# Mutating a minibinder against an oyster F5/8 type C domain protein

The target is an F5/8 type C domain-containing protein from the oyster family, Ostreidae; the sequence here may cover just one domain. Its binding site is made of loops and short helical stretches, which a 68-residue minibinder meets with two helices and their connecting loop.

Target: MIYSLYVIFKQENLSRRPTTVLTQSSTYHAQTASIANDGDVQTNEQHCAHTAHNHPKAWLQVDFGHSYSINNVKIYYRKEGNEMKDWKQFRFRQFYLDVSNSSATHTPTSQKTRCYTDNTTAPDLPPNIIAITCKQTARYVIVETTYDAPEDEITGAILEICEIEVYGNQALKSN

Starting binder: MMSPAELERLYERKMREYQEFRARIIRRFPAALDMGRGMSPEEYAAYRREMARLRELHRAVLEVDELM

The two are predicted to dock like this:
Amino acid sequence: MIYSLYVIFKQENLSRRPTTVLTQSSTYHAQTASIANDGDVQTNEQHCAHTAHNHPKAWLQVDFGHSYSINNVKIYYRKEGNEMKDWKQFRFRQFYLDVSNSSATHTPTSQKTRCYTDNTTAPDLPPNIIAITCKQTARYVIVETTYDAPEDEITGAILEICEIEVYGNQALKSN
Amino acid sequence: MMSPAELERLYERKMREYQEFRARIIRRFPAALDMGRGMSPEEYAAYRREMARLRELHRAVLEVDELM
Repeated sequence: MIYSLYVIFKQENLSRRPTTVLTQSSTYHAQTASIANDGDVQTNEQHCAHTAHNHPKAWLQVDFGHSYSINNVKIYYRKEGNEMKDWKQFRFRQFYLDVSNSSATHTPTSQKTRCYTDNTTAPDLPPNIIAITCKQTARYVIVETTYDAPEDEITGAILEICEIEVYGNQALKSN
Repeated sequence: MMSPAELERLYERKMREYQEFRARIIRRFPAALDMGRGMSPEEYAAYRREMARLRELHRAVLEVDELM
């Protein structure tokens, strides 16, 4: 039957699967990586994962435990959304999104596949909510930056991801 | 060719150099923590020269990281 390969696969948020584990390169106080997959899309500081100051590189990793067919990634980045002039979105300039079958702690760049690079430069701000098409089969999704924003360059590279949603399904197998 | 243990020690040394130099900049230019507000043009120029050196140390950490 020609229709046997004509299956519409339902996309699910793989970040919310019970076997998915989030880690990050460093942690500021109690703002651990697991906040970014708790299902709460609020973007004020207390609802965000937060990497620590004083590092030249920051990353947050989503480990599904298994390989999945990824379709798209949605990132909710910190934004206070008030009259304050503290637009932490400048830290989100020039982030990149990679997928991999090896963990970020063990993987040289050659083993990762780049899905997206943000090209926003100062003084512009990237959107704090961004949807990225990423059609890859992988176990890991990694948001990473080495960018030191000139507004607070002295603090190093920082990520403050409030939620990361990864939509996909079980990887297809061919017979 | 460096062993994994040698690379790890090199990474730790480069990271320490970066972090210590950064701490020195903060002590010399406290306004760096407030986006440089209130610096004179001369003070800002000196701060920017120090930040250029910090970027070099930043790159050095990333170069070792790429080998690991």

Structures and binding changes alike come from a computational model, and none is measured. Each round mutates the baseline, meaning the best binder so far.

Round 1. With p.His58Gln, the binder may well bind the target more avidly. His58, on its second helix, rests against target Pro56 and hydrogen-bonds to that residue's backbone. Glutamine keeps both interactions and also bonds to the target's Thr146 backbone, plausibly because its flexible amide can bridge the two. Binder Glu66 also gains contact with target Pro108 and Thr109. Gln58 enters the baseline.

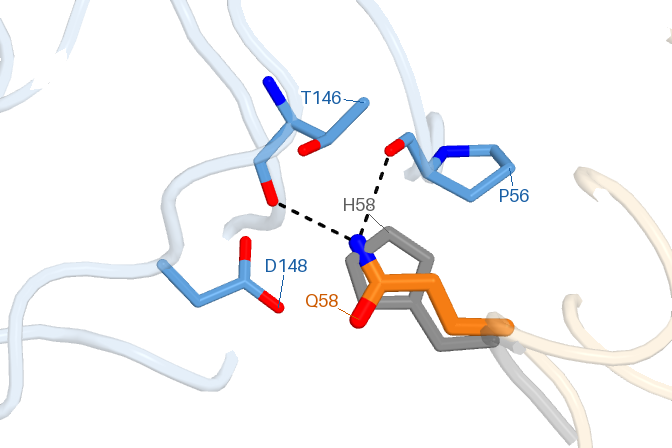
p.His58Gln beside target Pro56, Thr146 and Asp148, with the old side chain gray, the new one orange and target residues blue. Only one of the repeated predictions is pictured each time, with dashes for its possible hydrogen bonds; the discussion ignores those that don't recur across predictions.

Round 2. Carrying p.Leu33Ile/p.Glu66Met, the binder is predicted to bind less well than the baseline. Either residue at loop position 33 only grazes target Ile154. Glu66, near the end of the second helix, hydrogen-bonds to target Thr109 and Ser110, whereas nonpolar methionine merely brushes Pro108. Those lost bonds may explain the decline, though neither mutation is tested alone. Both are dropped.

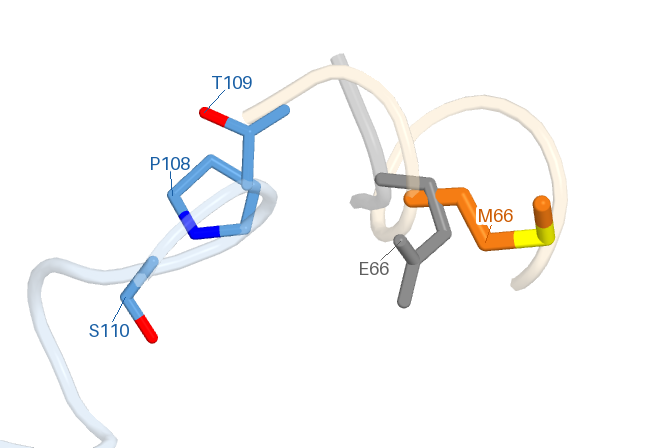
p.Glu66Met with target Pro108, Thr109 and Ser110.

Round 3. Under p.Ala32Ser/p.Arg48Lys, interaction with the target is expected to be favoured. Serine in the binder's loop lies against target Ile154, as alanine does, and lysine on the second helix preserves the salt bridge to target Glu153. The contacts do not explain the gain or show which mutation supplies it. Both join the baseline.

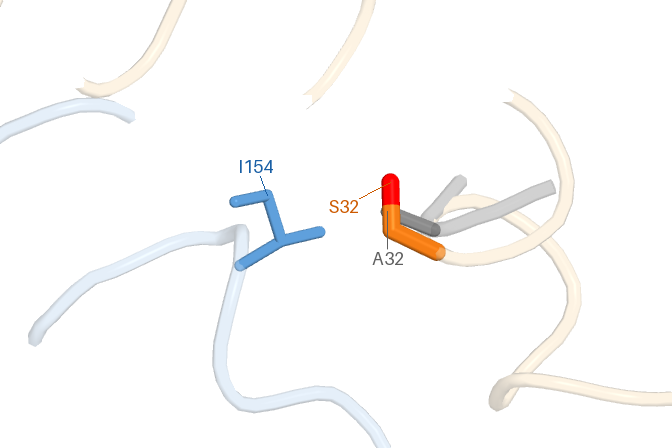
p.Ala32Ser with target Ile154.

Round 4. In the p.Arg9Ala/p.Leu54Arg variant, the modelled interaction is weakened. Position 9, on the first helix, has no lasting target contact either way. Leu54, on the second, scarcely reaches target Ile154, while the longer, positive arginine forms a salt bridge with target Asp148 and a hydrogen bond to Thr155. However, the binder shifts, and its Arg22 loses hydrogen bonds to target Asn54 and Ile154, along with its packing against Ile154. The exchange seems to cost more than it brings, and the baseline stands.

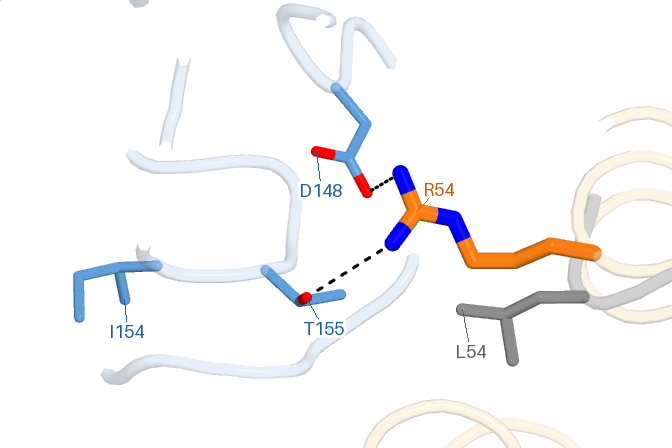
p.Leu54Arg with target Asp148, Ile154 and Thr155.

Round 5. The affinity prediction for p.Tyr18Glu/p.Tyr47Arg is a steep decline. In the baseline, Tyr18 on the first helix lies against target His55 and Pro56, and Tyr47 on the second skims target Glu153 and Ile154. The variant cannot be placed reliably, so its contacts are unknown. Trading two aromatic rings for charges could disturb the interface or the binder's own packing. Neither mutation is kept.

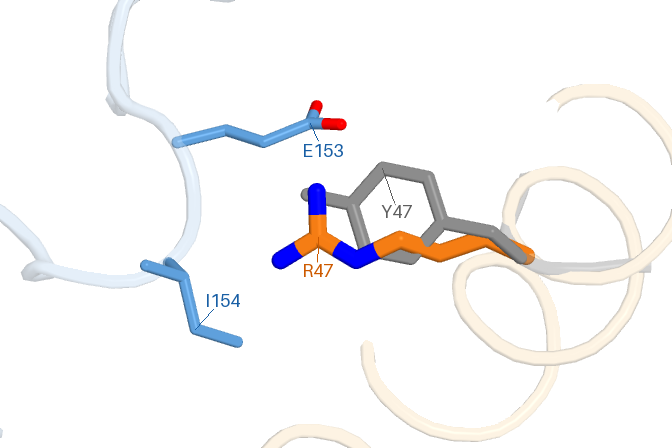
p.Tyr47Arg, laid onto the earlier pose, with target Glu153 and Ile154.

Round 6. With p.Glu12Asp/p.Lys48Arg/p.Leu54Arg, the binder is predicted to bind less avidly. Position 12, on the first helix, makes no steady contact before or after. Arg54 again pairs with target Asp148, the binder shifts, and Arg22 loses the same interactions as in round 4. Position 48 also loses its salt bridge to target Glu153. Since arginine makes that bridge in the starting binder, the shift may be responsible. All three mutations are discarded.

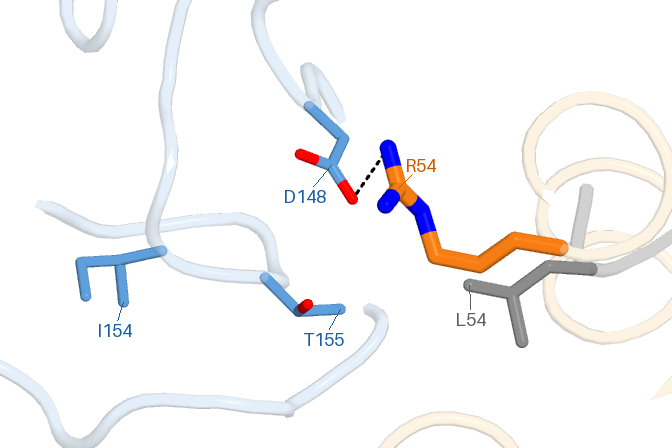
p.Leu54Arg with target Asp148, Ile154 and Thr155.

Round 7. Carrying p.Gln58Trp/p.Glu66Leu, the binder is about unchanged in predicted binding. It adopts a different pose, in which tryptophan lies against target Pro56 and Asp148 and keeps the Thr146 backbone bond, but not the one to Pro56. Leu66 gives up glutamate's contacts with target Pro108 to Ser110. The large ring's packing may offset these losses, suggesting that Glu66 is dispensable in some settings. The baseline stays.

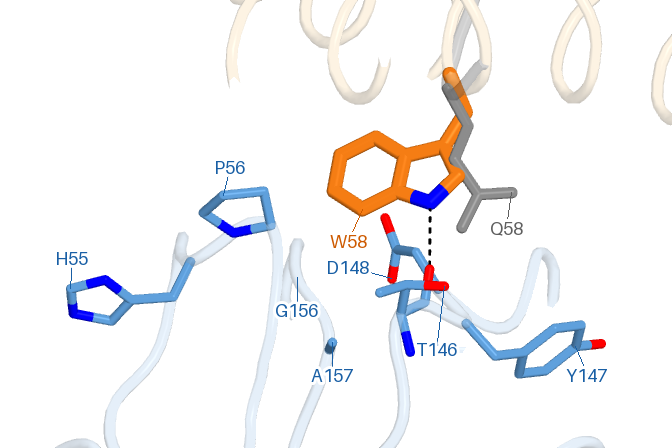
p.Gln58Trp, with the old binder laid onto the new pose, among target residues including Pro56, Thr146 and Asp148.

Round 8. Under p.Arg22Ala, the modelled interaction is disfavoured. Arg22 reaches from the first helix to pack against and hydrogen-bond with target Asn54 and Ile154. Alanine touches Asn54 and Thr155 but cannot supply those bonds. Binder Ile25, Ser32 and Met51 also lose contact with Ile154, while Tyr18 and Leu54 gain contact with target Asn54 and Thr155, respectively. The looser hold on Ile154 might contribute, and the mutation is dropped.

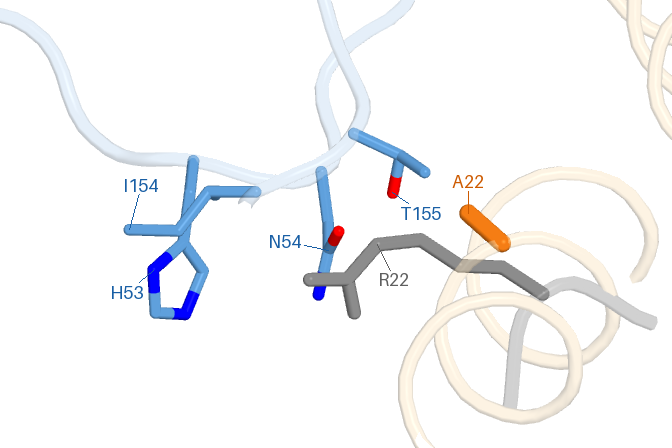
p.Arg22Ala with target His53, Asn54, Ile154 and Thr155.

Round 9. In the p.Ser32Ile/p.Tyr47Arg variant, the predicted interaction is greatly weakened. Ile32 still meets target Ile154, and Arg47 even gains a salt bridge to target Glu153, so the contacts do not account for the drop. As in round 5, Tyr47 is replaced, but crowding of the loop by isoleucine is also possible. Neither mutation is retained.

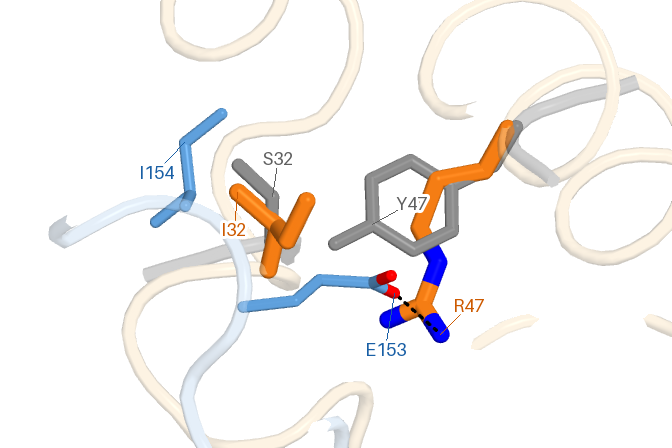
p.Ser32Ile/p.Tyr47Arg with target Glu153 and Ile154.

Round 10. For p.Leu54Arg alone, computed affinity declines from the baseline. The salt bridge to target Asp148 returns, as does the shift that strips binder Arg22 of its bonds to target Asn54 and Ile154. New contacts, Arg22 with target Thr155 and Gln19 with target Asn54, apparently fail to compensate. Arg54 is therefore enough to cause a decline in this background, and the baseline keeps leucine.

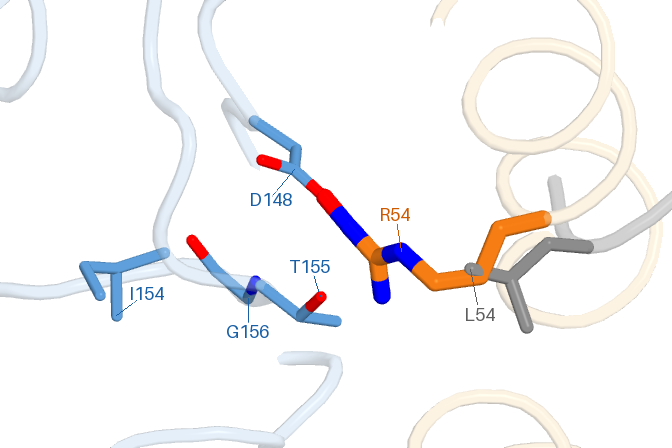
p.Leu54Arg with target Asp148, Ile154, Thr155 and Gly156.

Round 11. With p.Met35Asn, the binder is expected to bind far less avidly. Met35, in the loop, rests against target Glu151, and the variant yields no trustworthy pose. Short, polar asparagine may be unable to replace methionine's packing, whether against the target or within the binder. Methionine stays.

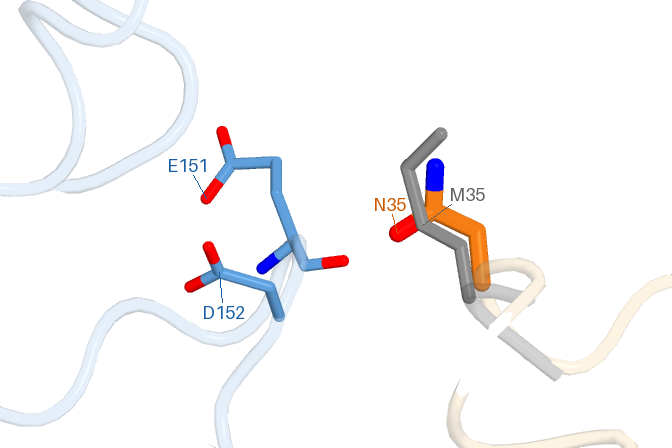
p.Met35Asn, laid onto the earlier pose, with target Glu151 and Asp152.

Round 12. Carrying p.Tyr47Ile, the binder is severely impaired in predicted binding. Tyrosine's slight contact with target Glu153 and Ile154 disappears. Binder Met35 also leaves target Glu151 and Met51 leaves Ile154, although Arg22 gains a salt bridge to target Asp148 and Leu33 settles against Ile154. Every variant replacing Tyr47, with a charged or a hydrophobic residue, fares much worse, suggesting that the ring supports the binder's local shape. Tyrosine stays.

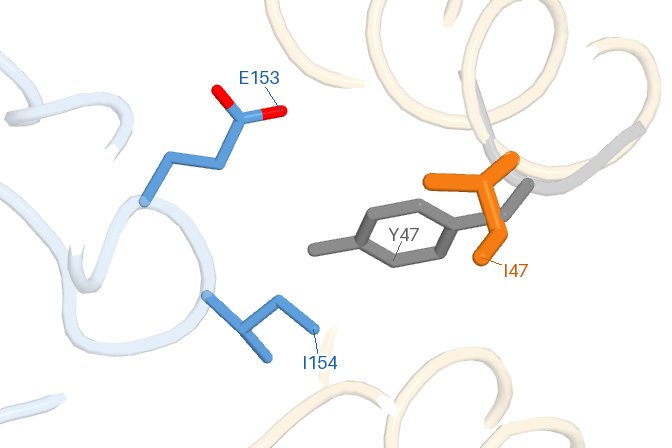
p.Tyr47Ile with target Glu153 and Ile154.

Round 13. Under p.Arg22Gly, the modelled interaction is roughly unaffected. Glycine only grazes target Asn54 and Thr155, and binder Ile25, Ser32 and Met51 again leave target Ile154. Gln19 gains a backbone hydrogen bond with target Asn54, and Leu54 meets target Thr155. The contacts do not clearly explain why glycine is tolerated when alanine is not, but losing arginine's bonds evidently need not be costly. The baseline keeps Arg22.

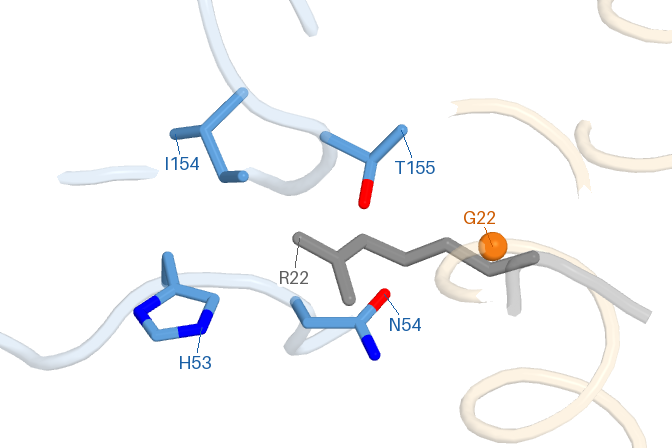
p.Arg22Gly with target His53, Asn54, Ile154 and Thr155.

Round 14. In the p.Arg22Tyr/p.Arg55Asn/p.Gln58Val variant, the computed interaction is sharply weakened. No dependable pose emerges. The mutations put a bulky ring at position 22, remove the charge that pairs Arg55 on the second helix with target Glu153, and eliminate the amide that bonds to the target's Pro56 and Thr146 backbones. Their effects cannot be separated, and all are dropped.

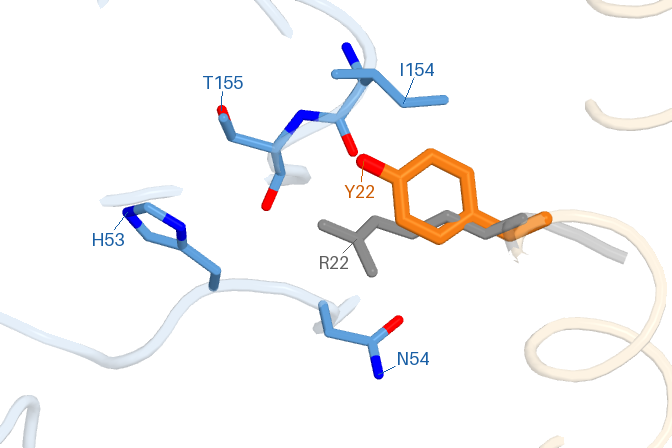
p.Arg22Tyr, laid onto the earlier pose, with target His53, Asn54, Ile154 and Thr155.

Round 15. The affinity prediction for p.Met1Ser/p.Met39Phe/p.Leu54Arg is an improvement over the baseline. Positions 1 and 39, both outside the helices, have no steady target contact before or after. Arg54 pairs with target Asp148 and now bonds to the Ile154 backbone. Binder Arg22 loses its bond to target Asn54 but holds on to Ile154, while Tyr18 and Gln19 gain bonds to target His55 and Asn54, respectively. Met35 leaves target Glu151 and lies against Phe90. Since Arg54 alone is unfavourable, Ser1, Phe39 or both may help the binder accommodate it without shifting. All three are kept.

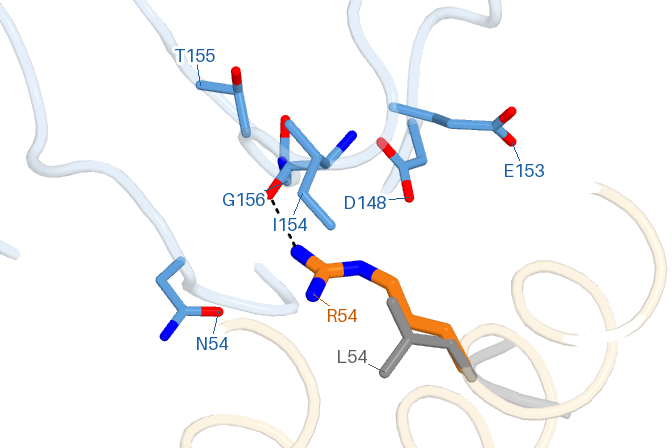
p.Leu54Arg with target Asn54, Asp148 and Glu153 to Gly156.

The round 15 binder is the best overall, with a confidently modelled interface and far better predicted binding than the start. It carries p.Met1Ser/p.Ala32Ser/p.Met39Phe/p.Arg48Lys/p.Leu54Arg/p.His58Gln.

Final binder: SMSPAELERLYERKMREYQEFRARIIRRFPASLDMGRGFSPEEYAAYKREMARRRELQRAVLEVDELM

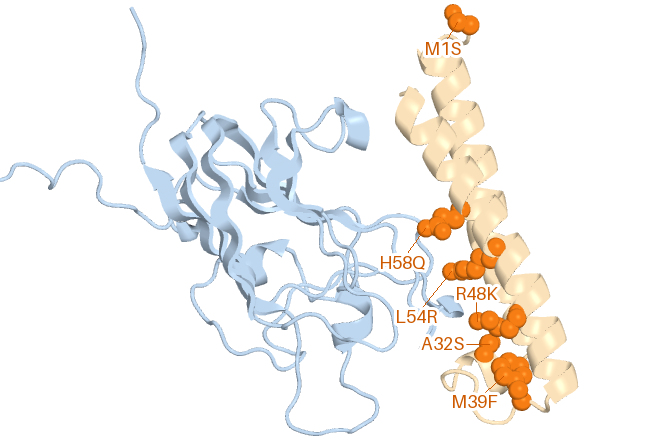
The final complex, with the target pale blue, the binder pale orange and side chains that differ from the start as orange spheres.

Against this target, the predictions favour surrounding its Pro56 with hydrophobic and aromatic side chains (binder Met15, Tyr18 and Val61), with glutamine at binder position 58 bonding to the nearby backbone. Target Ile154 is covered by binder Arg22, Ile25 and a small residue at 32. Charges are complementary: binder Lys48 and Arg55 face target Glu153, and binder Asp65 faces target Lys57. Binder Glu66 supplies hydrogen bonds to target Thr109 and Ser110, though one variant manages without them. Arginine at binder position 54 reaches target Asp148, but is favoured only alongside the Ser1/Phe39 pair, where Arg22 keeps its hold on Ile154.

The predictions argue against replacing binder Tyr47 despite its slight contact, putting asparagine in place of Met35 or alanine in place of Arg22, and adding a salt bridge that pulls the binder off its existing contacts.